# Editing a helical minibinder against a bacterial association domain

The surface covered by this binder was mostly a run of β-strands, with nonpolar side chains set among small polar and charged ones and a loop at one side. It belonged to the target, a bacterial protein annotated as containing a calcium/calmodulin-dependent protein kinase II association domain.

Target sequence: MRSKTFLGILGATATLALVTGCSSSTAAPPKQAPSKQDVAALFPAWNAALATGDADKVADLYAPDAVLLPTVSDKVRTTRADIVDYFKHFLENKPSGTIESEVISVLDQDSAINAGIYRFALTKDGKTQEVRARYTFVYELRDGKWLIVNHHSSAMPGKA

Starting binder: QYYYYYNGREFEELDQEYLQALERFLARAAREGMSRRERIAEVARIAERYDDRFFEYMERRRR

Modelled complex:
């Protein structure tokens, strides 16, 4: 039984909460640390950006000072241009990711870590392959948005 | 450009050791109030350590 028990009482206790909710549109940081569920939700958003096939949309989820450390790479990526370049090549494989195991640690109100193992379905020339990797995402809240400030990824064998 | 697919119980064991190392470290880091930079550096070091063990294991299986 699905319940929409949120009260649809219109015009009842519309207290002054609506009036006091009109704080300036300045981006205020959250006063409470995120839940582990809030942090976990950042991966599906990143994975959806991959599905667009647009390297700039993926890079938009990274902070300007983010560091990307891919395991099978000849360089560490420390600029937006380098991160975009990495994803231009990675997205050629039409990657689709799934978390296998995650360990989430909320560091403070403005930062968190999600580390663990994910896998990607990669498709090239009509063939789909699976790659498993150890990952670390470090997130920071920047101007009301959770951005990746550090991303380490290392490919490892997975089940075919 | 090197993506590998393997079946192996040994990789599941490395996965478990990695996840346990992460959990133990992050719990300790929280108890000690370790700085964000130290936590990031050590999480990266843990991942690198298990990458090294993975590649060592792969080389031994080829021999």
């Amino acid at each position: 039984m699905r319940s929409k028990t949120f009260l649809g009482i219109l015009g009842a206790t519309a207290t002054l909460a609506l009036v006091t909710g009109c704080s300036s549109s300045t981006a205020a940081p959250p006063k409470q640390a995120p839940s582990k569920q809030d942090v976990a939700a950042l991966f599906p958003a990143w994975n959806a950006a991959l599905a667009t096939g647009d390297a700039d949309k993926v890079a938009d989820l990274y902070a300007p000072d983010a560091v990307l450390l891919p395991t099978v790479s000849d360089k560490v990526r420390t600029t937006r241009a380098d991160i975009v370049d990495y994803f231009k090549h990675f997205l050629e494989n039409k990657p689709s990711g799934t978390i296998e195991s995650e360990v989430i640690s909320v560091l403070d109100q403005d930062s968190a870590i999600n580390a663990g193992i994910y896998r990607f379905a990669l498709t090239k020339d009509g063939k789909t392959q699976e790659v498993r990797a150890r990952y670390t995402f470090v997130y920071e809240l920047r101007d009301g948005k959770w951005l990746i400030v550090n991303h380490h990824s290392s490919a490892m064998p997975g089940k075919a | 450009q090197y993506y590998y697919y393997y079946n192996g119980r040994e990789f599941e064991e490395l996965d478990q050791e990695y996840l346990q190392a992460l959990e133990r470290f992050l719990a300790r880091a929280a108890r000690e109030g370790m700085s964000r930079r130290e936590r990031i550096a050590e999480v990266a070091r843990i991942a690198e350590r298990y990458d090294d063990r993975f590649f060592e294991y792969m080389e031994r299986r080829r021999r």

The binder had 63 residues, so any residue numbered 100 or above is the target's. Its first helix placed Asp15, Tyr18, Leu19, Leu22 and Leu26 along the strands, while its second ran from Arg36, beside Glu140, toward Phe54, on Met156.

All structures and effects on binding were computed, reflecting a prediction model's judgment of the interface, and none was measured. Each round edited the best design so far, called the incumbent, and was compared with it. Edits were carried forward only when the variant ranked higher.

1. For Arg36 to Tyr, Ile40 to Val and Tyr50 to Leu together, the model expected binding to fall. These second-helix residues had supplied a salt bridge to Glu140, packing on Val138, and contacts with Arg134, respectively. The variant could not be placed reliably on the target, and no single edit could be blamed.

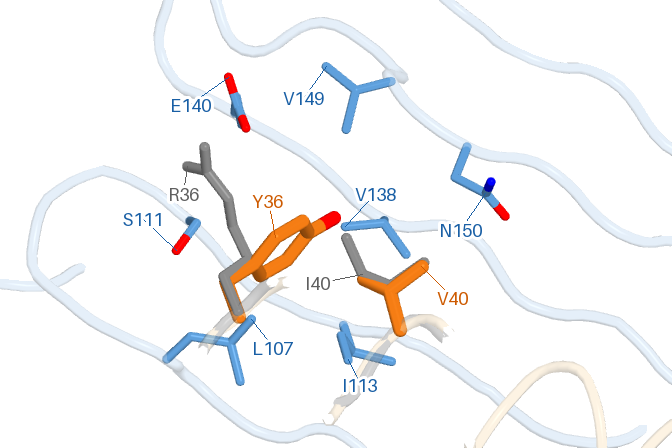
Arg36 to Tyr and Ile40 to Val, overlaid on the earlier pose near Leu107, Val138 and Glu140, with old side chains gray, new ones orange and target residues blue. Each close-up shows one of several predicted models, with close polar atoms joined by dashes; some don't hold up in repeat predictions, and the text doesn't count them.

2. With Tyr18 to Arg, the complex was predicted to form less readily. The tyrosine had lain against Gly116, Ile117 and Arg134 and hydrogen-bonded to the backbone of Tyr135. With arginine, no dependable pose emerged. Trading a flat ring for a positive charge beside Arg134 probably cost packing and added repulsion.

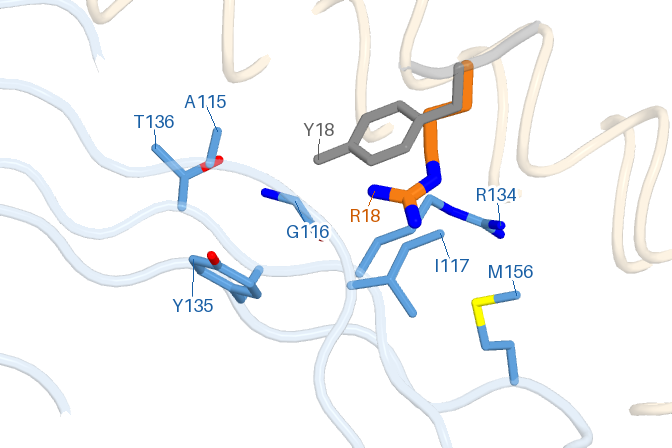
Tyr18 to Arg, overlaid on the earlier pose near Gly116, Ile117, Arg134 and Tyr135.

3. After Arg36 to Glu, the binder was expected to bind about as before. Glutamate still touched Leu107, but the salt bridge to Glu140 became a meeting of like charges. The pose shifted, and Phe54 left Met156. Tolerance of this reversal suggested that the bridge was dispensable here.

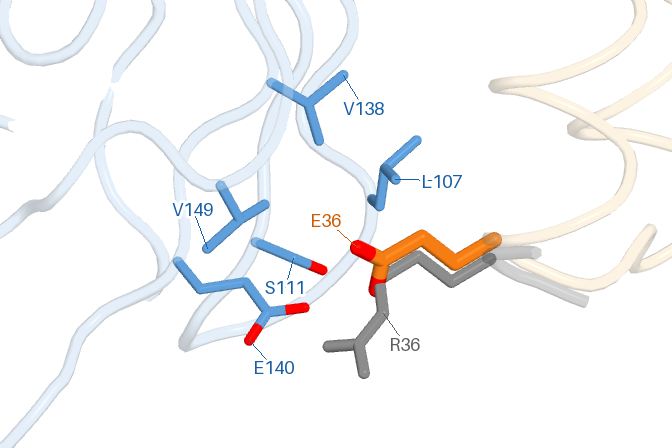
Arg36 to Glu, with Leu107 and Glu140.

4. The Leu26 to Phe substitution was predicted to enhance affinity. Leucine, on the first helix, had reached only Ser105, whereas phenylalanine also covered Val103 and Ile113. The broader ring plausibly buried nonpolar surface that leucine had left open. This variant became the incumbent.

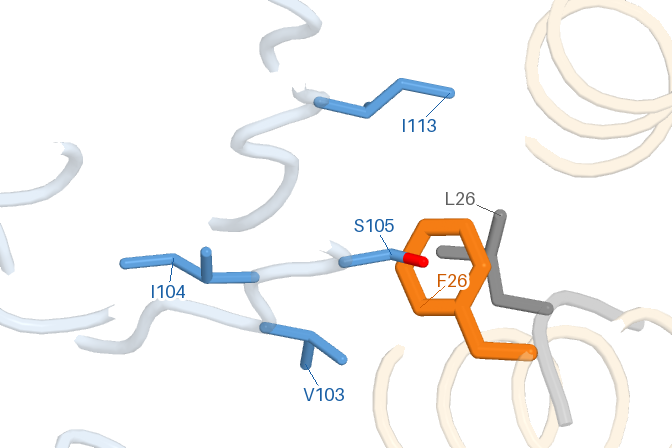
Leu26 to Phe, with Val103, Ile104, Ser105 and Ile113.

5. Against the incumbent, Gln16 to Val came out worse in predicted binding. Neither residue held a lasting contact with the target, though the pose moved and Asp15 gained a salt bridge to Arg134. The contacts did not explain the loss; valine's poor fit to helices may have contributed.

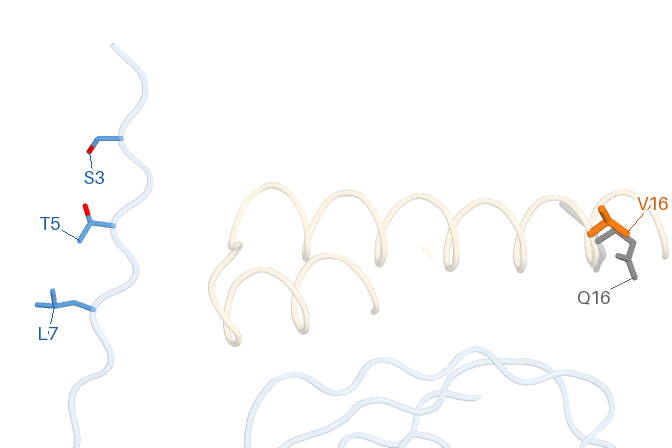
Gln16 to Val, with the target's Ser3, Thr5 and Leu7.

6. For Tyr3 to Met, the model expected binding to hold. The tyrosine had no consistent partner in the incumbent. Methionine touched Gly158 and formed a backbone hydrogen bond with Lys159, while Tyr18 gained one to Gly116. These additions brought no evident benefit, and the edit was dropped.

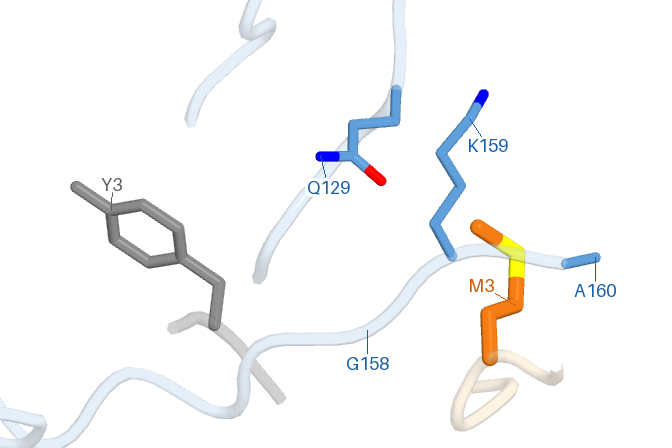
Tyr3 to Met, with the old binder overlaid on the new pose near Gly158 and Lys159.

7. With Ala47 to Gly, the complex was predicted to form more readily. Alanine, on the second helix, had only grazed Arg134 and His152, and glycine made no regular contact. Removing the methyl group may have eased a close approach, although the contacts left the gain unexplained. The edit joined Phe26 in the incumbent.

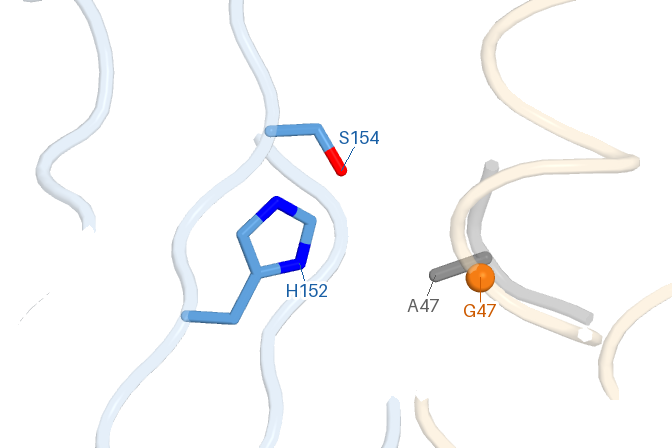
Ala47 to Gly, with His152 and Ser154.

8. After Tyr2 to Asn, Tyr6 to Lys and Leu19 to Ile, the binder was predicted to bind more loosely. The tyrosines' contacts with Met156 and Arg132 vanished. Residue 19 kept Ser101 but exchanged Ile117 for Val103, and in the shifted pose Val43 left Ile113. Lost packing was a plausible cause, but could not be assigned to one edit.

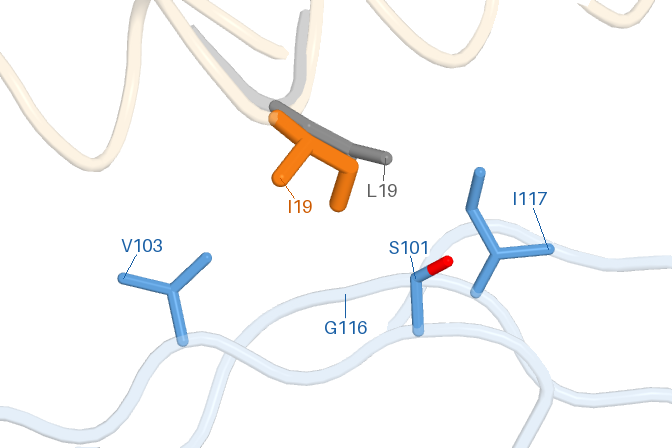
Leu19 to Ile, with Ser101, Val103 and Ile117.

9. Together, the Tyr4 to Val, Arg36 to Lys and Phe54 to Tyr substitutions were predicted to enhance affinity. Valine brushed Lys159, where tyrosine had lacked a partner. Lysine kept the salt bridges that arginine by then made with Asp108 and Glu140, and rested on Leu107 instead of Ser111. Tyr54 retained Met156 and Pro157 and added Arg134. All three edits were carried forward, with their separate contributions unknown.

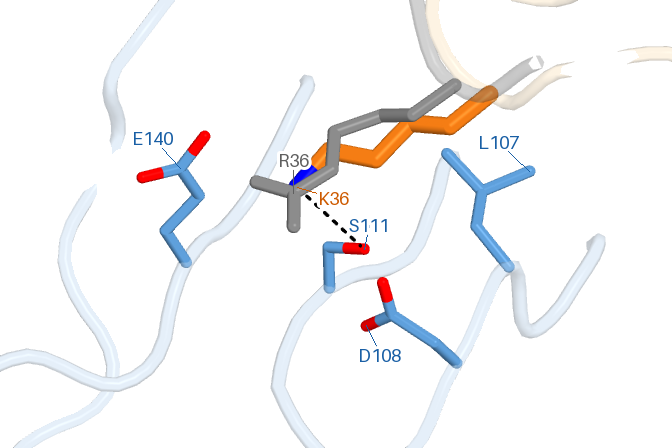
Arg36 to Lys, with Leu107, Asp108, Ser111 and Glu140.

10. The combination of Leu19 to Ile, Arg53 to Lys and Tyr54 to Phe fell behind the incumbent in predicted binding. Isoleucine added Val103 and Gly116 to leucine's contacts, and residue 53 stayed clear of the target. Phe54 kept only Arg134. As the pose shifted, Phe11 and Met58 left Pro157 and Asp51 lost its hydrogen bond to Ser154. Reduced contact around the loop may have mattered, though no edit was isolated.

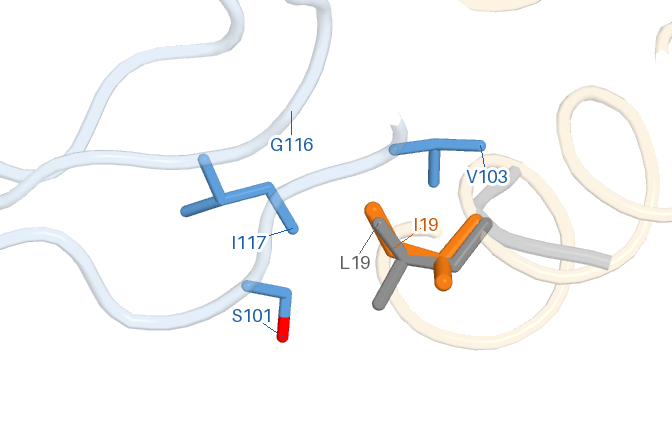
Leu19 to Ile, with Ser101, Val103, Gly116 and Ile117.

11. For Gln1 to Asn, the model expected no real change in binding. Neither amide engaged the target steadily from the binder's tip, so shortening the side chain presumably had little to disturb.

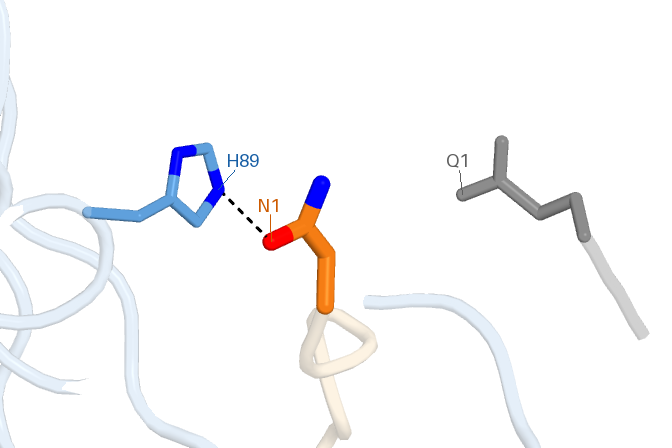
Gln1 to Asn, with the old binder overlaid on the new pose near the target's His89.

12. With Asp15 to Asn, the complex was predicted to form less readily. Asparagine preserved the packing on Ile117 but lost the salt bridge to Arg132. Because the two side chains are so alike in shape, this pointed to the charge: attraction to Arg132 apparently outweighed repulsion from nearby Glu100.

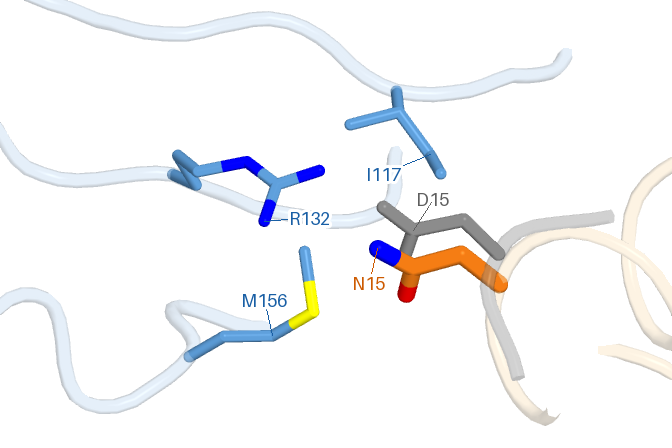
Asp15 to Asn, with Ile117 and Arg132.

13. After Val43 to Tyr, the binder was expected to bind far more loosely. Valine, on the second helix, had sat on Thr136. Tyrosine kept that contact, added a hydrogen bond to it and reached Ala115, but Ile40 came off Val138. The ring was probably too bulky to let its neighbours settle.

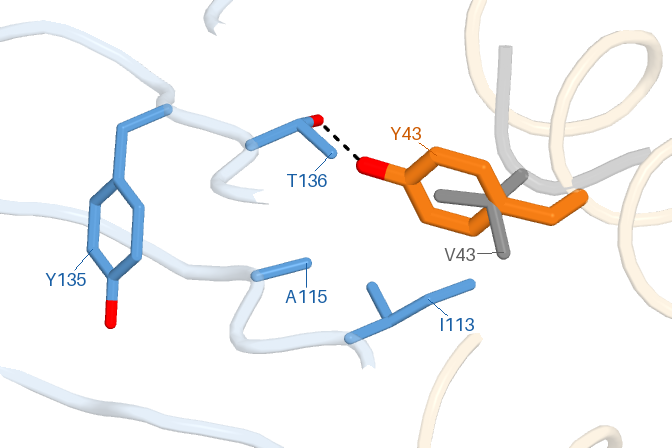
Val43 to Tyr, with Ile113, Ala115 and Thr136.

14. The Gln1 to Asn, Tyr3 to Asn and Arg39 to Gln substitutions were jointly predicted to be neutral for affinity. Residue 1 stayed free, Asn3 picked up Ala160, and Phe26 lost a contact with Ile104. Gln39 lay on Leu107 as arginine had, suggesting that this contact needed no charge.

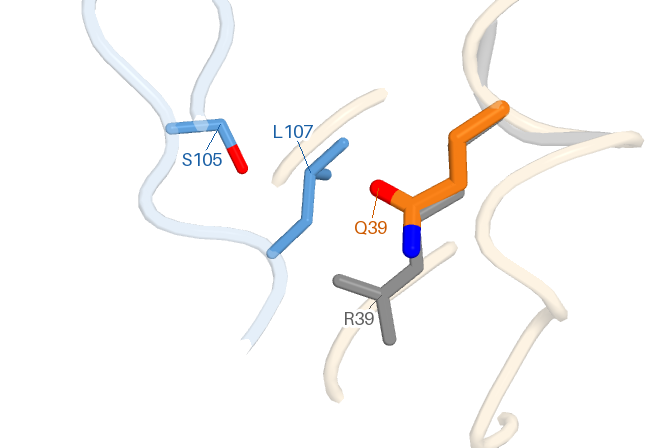
Arg39 to Gln, with Ser105 and Leu107.

15. Phe11 to Tyr drew level with the incumbent in predicted binding. The ring stayed on Pro157, also reached Met156, and gained a hydrogen bond to the Pro157 backbone. Such a bond replaces ones made with water, which may be why it brought no clear advantage.

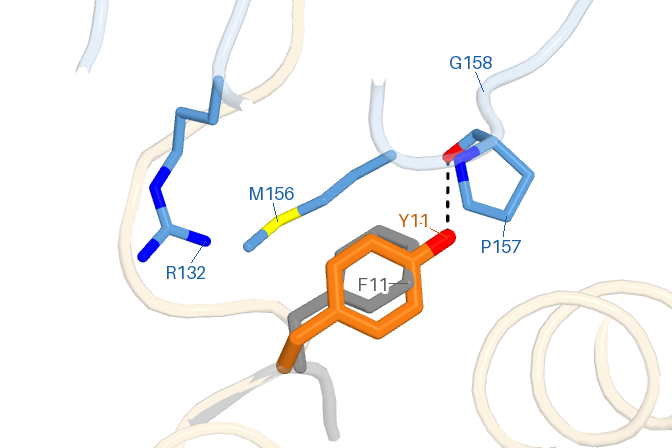
Phe11 to Tyr, with Met156 and Pro157.

16. For Tyr3 to Asn alone, the model expected binding to hold. Neither side chain had a stable partner on the target. Together with the methionine of round 6, this suggested a permissive position.

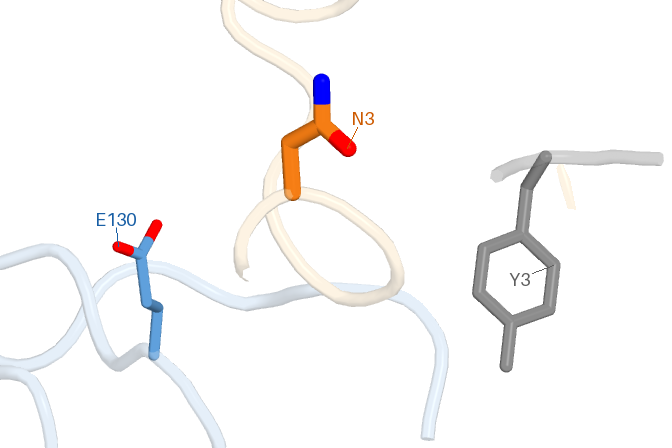
Tyr3 to Asn, with the old binder overlaid on the new pose near Glu130.

17. With Val43 to Ile, the complex was predicted to form much less readily. Isoleucine kept Thr136 and added Ile113, but Phe26 lost Ile113, Lys36 lost its bridge to Asp108, and Phe55 replaced Phe11 on Pro157. Even one extra carbon seemed enough to crowd the interface.

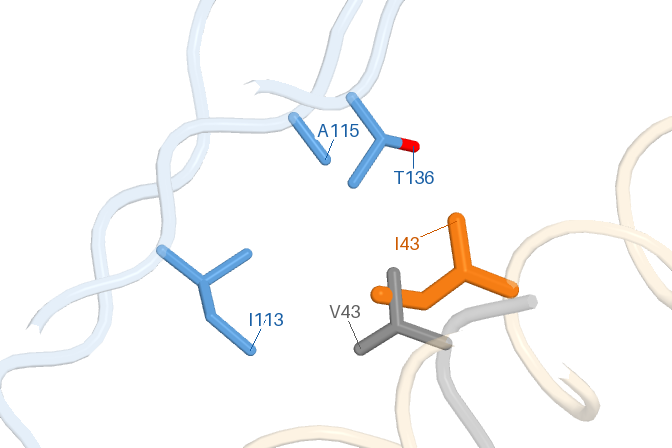
Val43 to Ile, with Ile113, Ala115 and Thr136.

18. After Val43 to Leu, the binder was predicted to bind far more weakly. Leucine left Thr136 for Ile113 and the pose moved. Lys36 and Arg39 found new packing, but Leu19 lost Ile117, Phe26 lost Ile104 and the Asp108 bridge broke. All three replacements exceeded valine in size, making limited room the simplest reading.

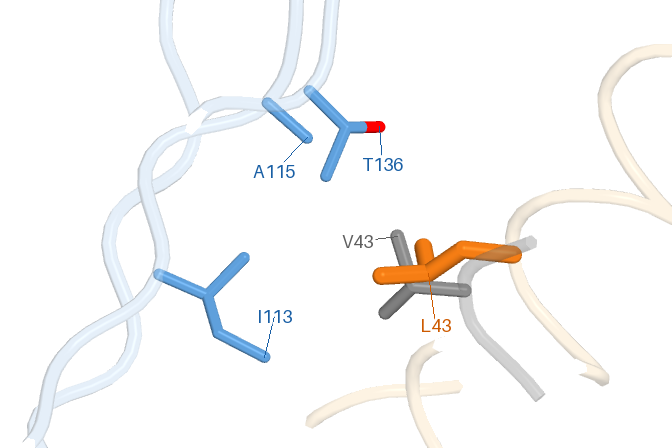
Val43 to Leu, with Ile113, Ala115 and Thr136.

19. The Ala44 to Phe substitution was predicted to leave affinity about unchanged. Alanine had made no sustained contact, while phenylalanine spread across Thr136, Val138, Asn150 and His152. There was apparently room for a ring here, but the contacts did not show why filling it earned nothing.

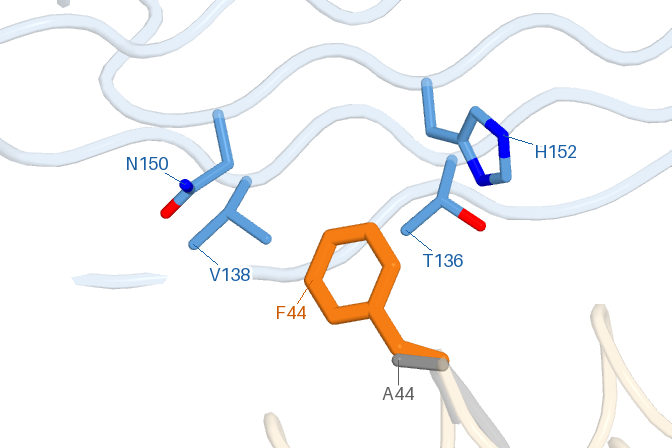
Ala44 to Phe, with Thr136, Val138, Asn150 and His152.

The best design was the incumbent from round 9, carrying Tyr4 to Val, Leu26 to Phe, Arg36 to Lys, Ala47 to Gly and Phe54 to Tyr. Its predicted binding was far better than the start's, and its interface was modelled with confidence.

Final binder: QYYVYYNGREFEELDQEYLQALERFFARAAREGMSKRERIAEVARIGERYDDRYFEYMERRRR

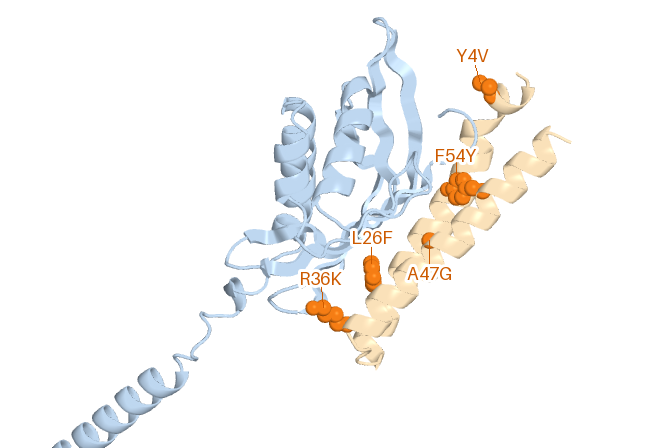
The final complex, with the target pale blue, the binder pale orange and side chains that differ from the start as orange spheres.

On the first helix, the predictions favored a negative charge at 15 facing Arg132, tyrosine at 18 against Ile117 and Arg134, and phenylalanine at 26 over Val103 and Ile113. Leu19 and Leu22 packed between them, though neither was tested alone. On the second helix, they favored compact valine at 43 over Thr136 and glycine at 47.

The best model also set Lys36 beside Asp108 and Glu140, Ile40 on Leu107, Ile113 and Val138, and Asp51 against Arg134 and Ser154, with Phe11, Tyr54 and Met58 gathered on Pro157. Evidence for these individual choices was thinner, and positions 1, 3 and 44 tolerated what was tried.

The predictions argued against arginine at 18, neutralizing Asp15, valine at 16 and, most strongly, enlarging Val43. Added contacts were a poor guide on their own, especially when a larger side chain cost its neighbours theirs.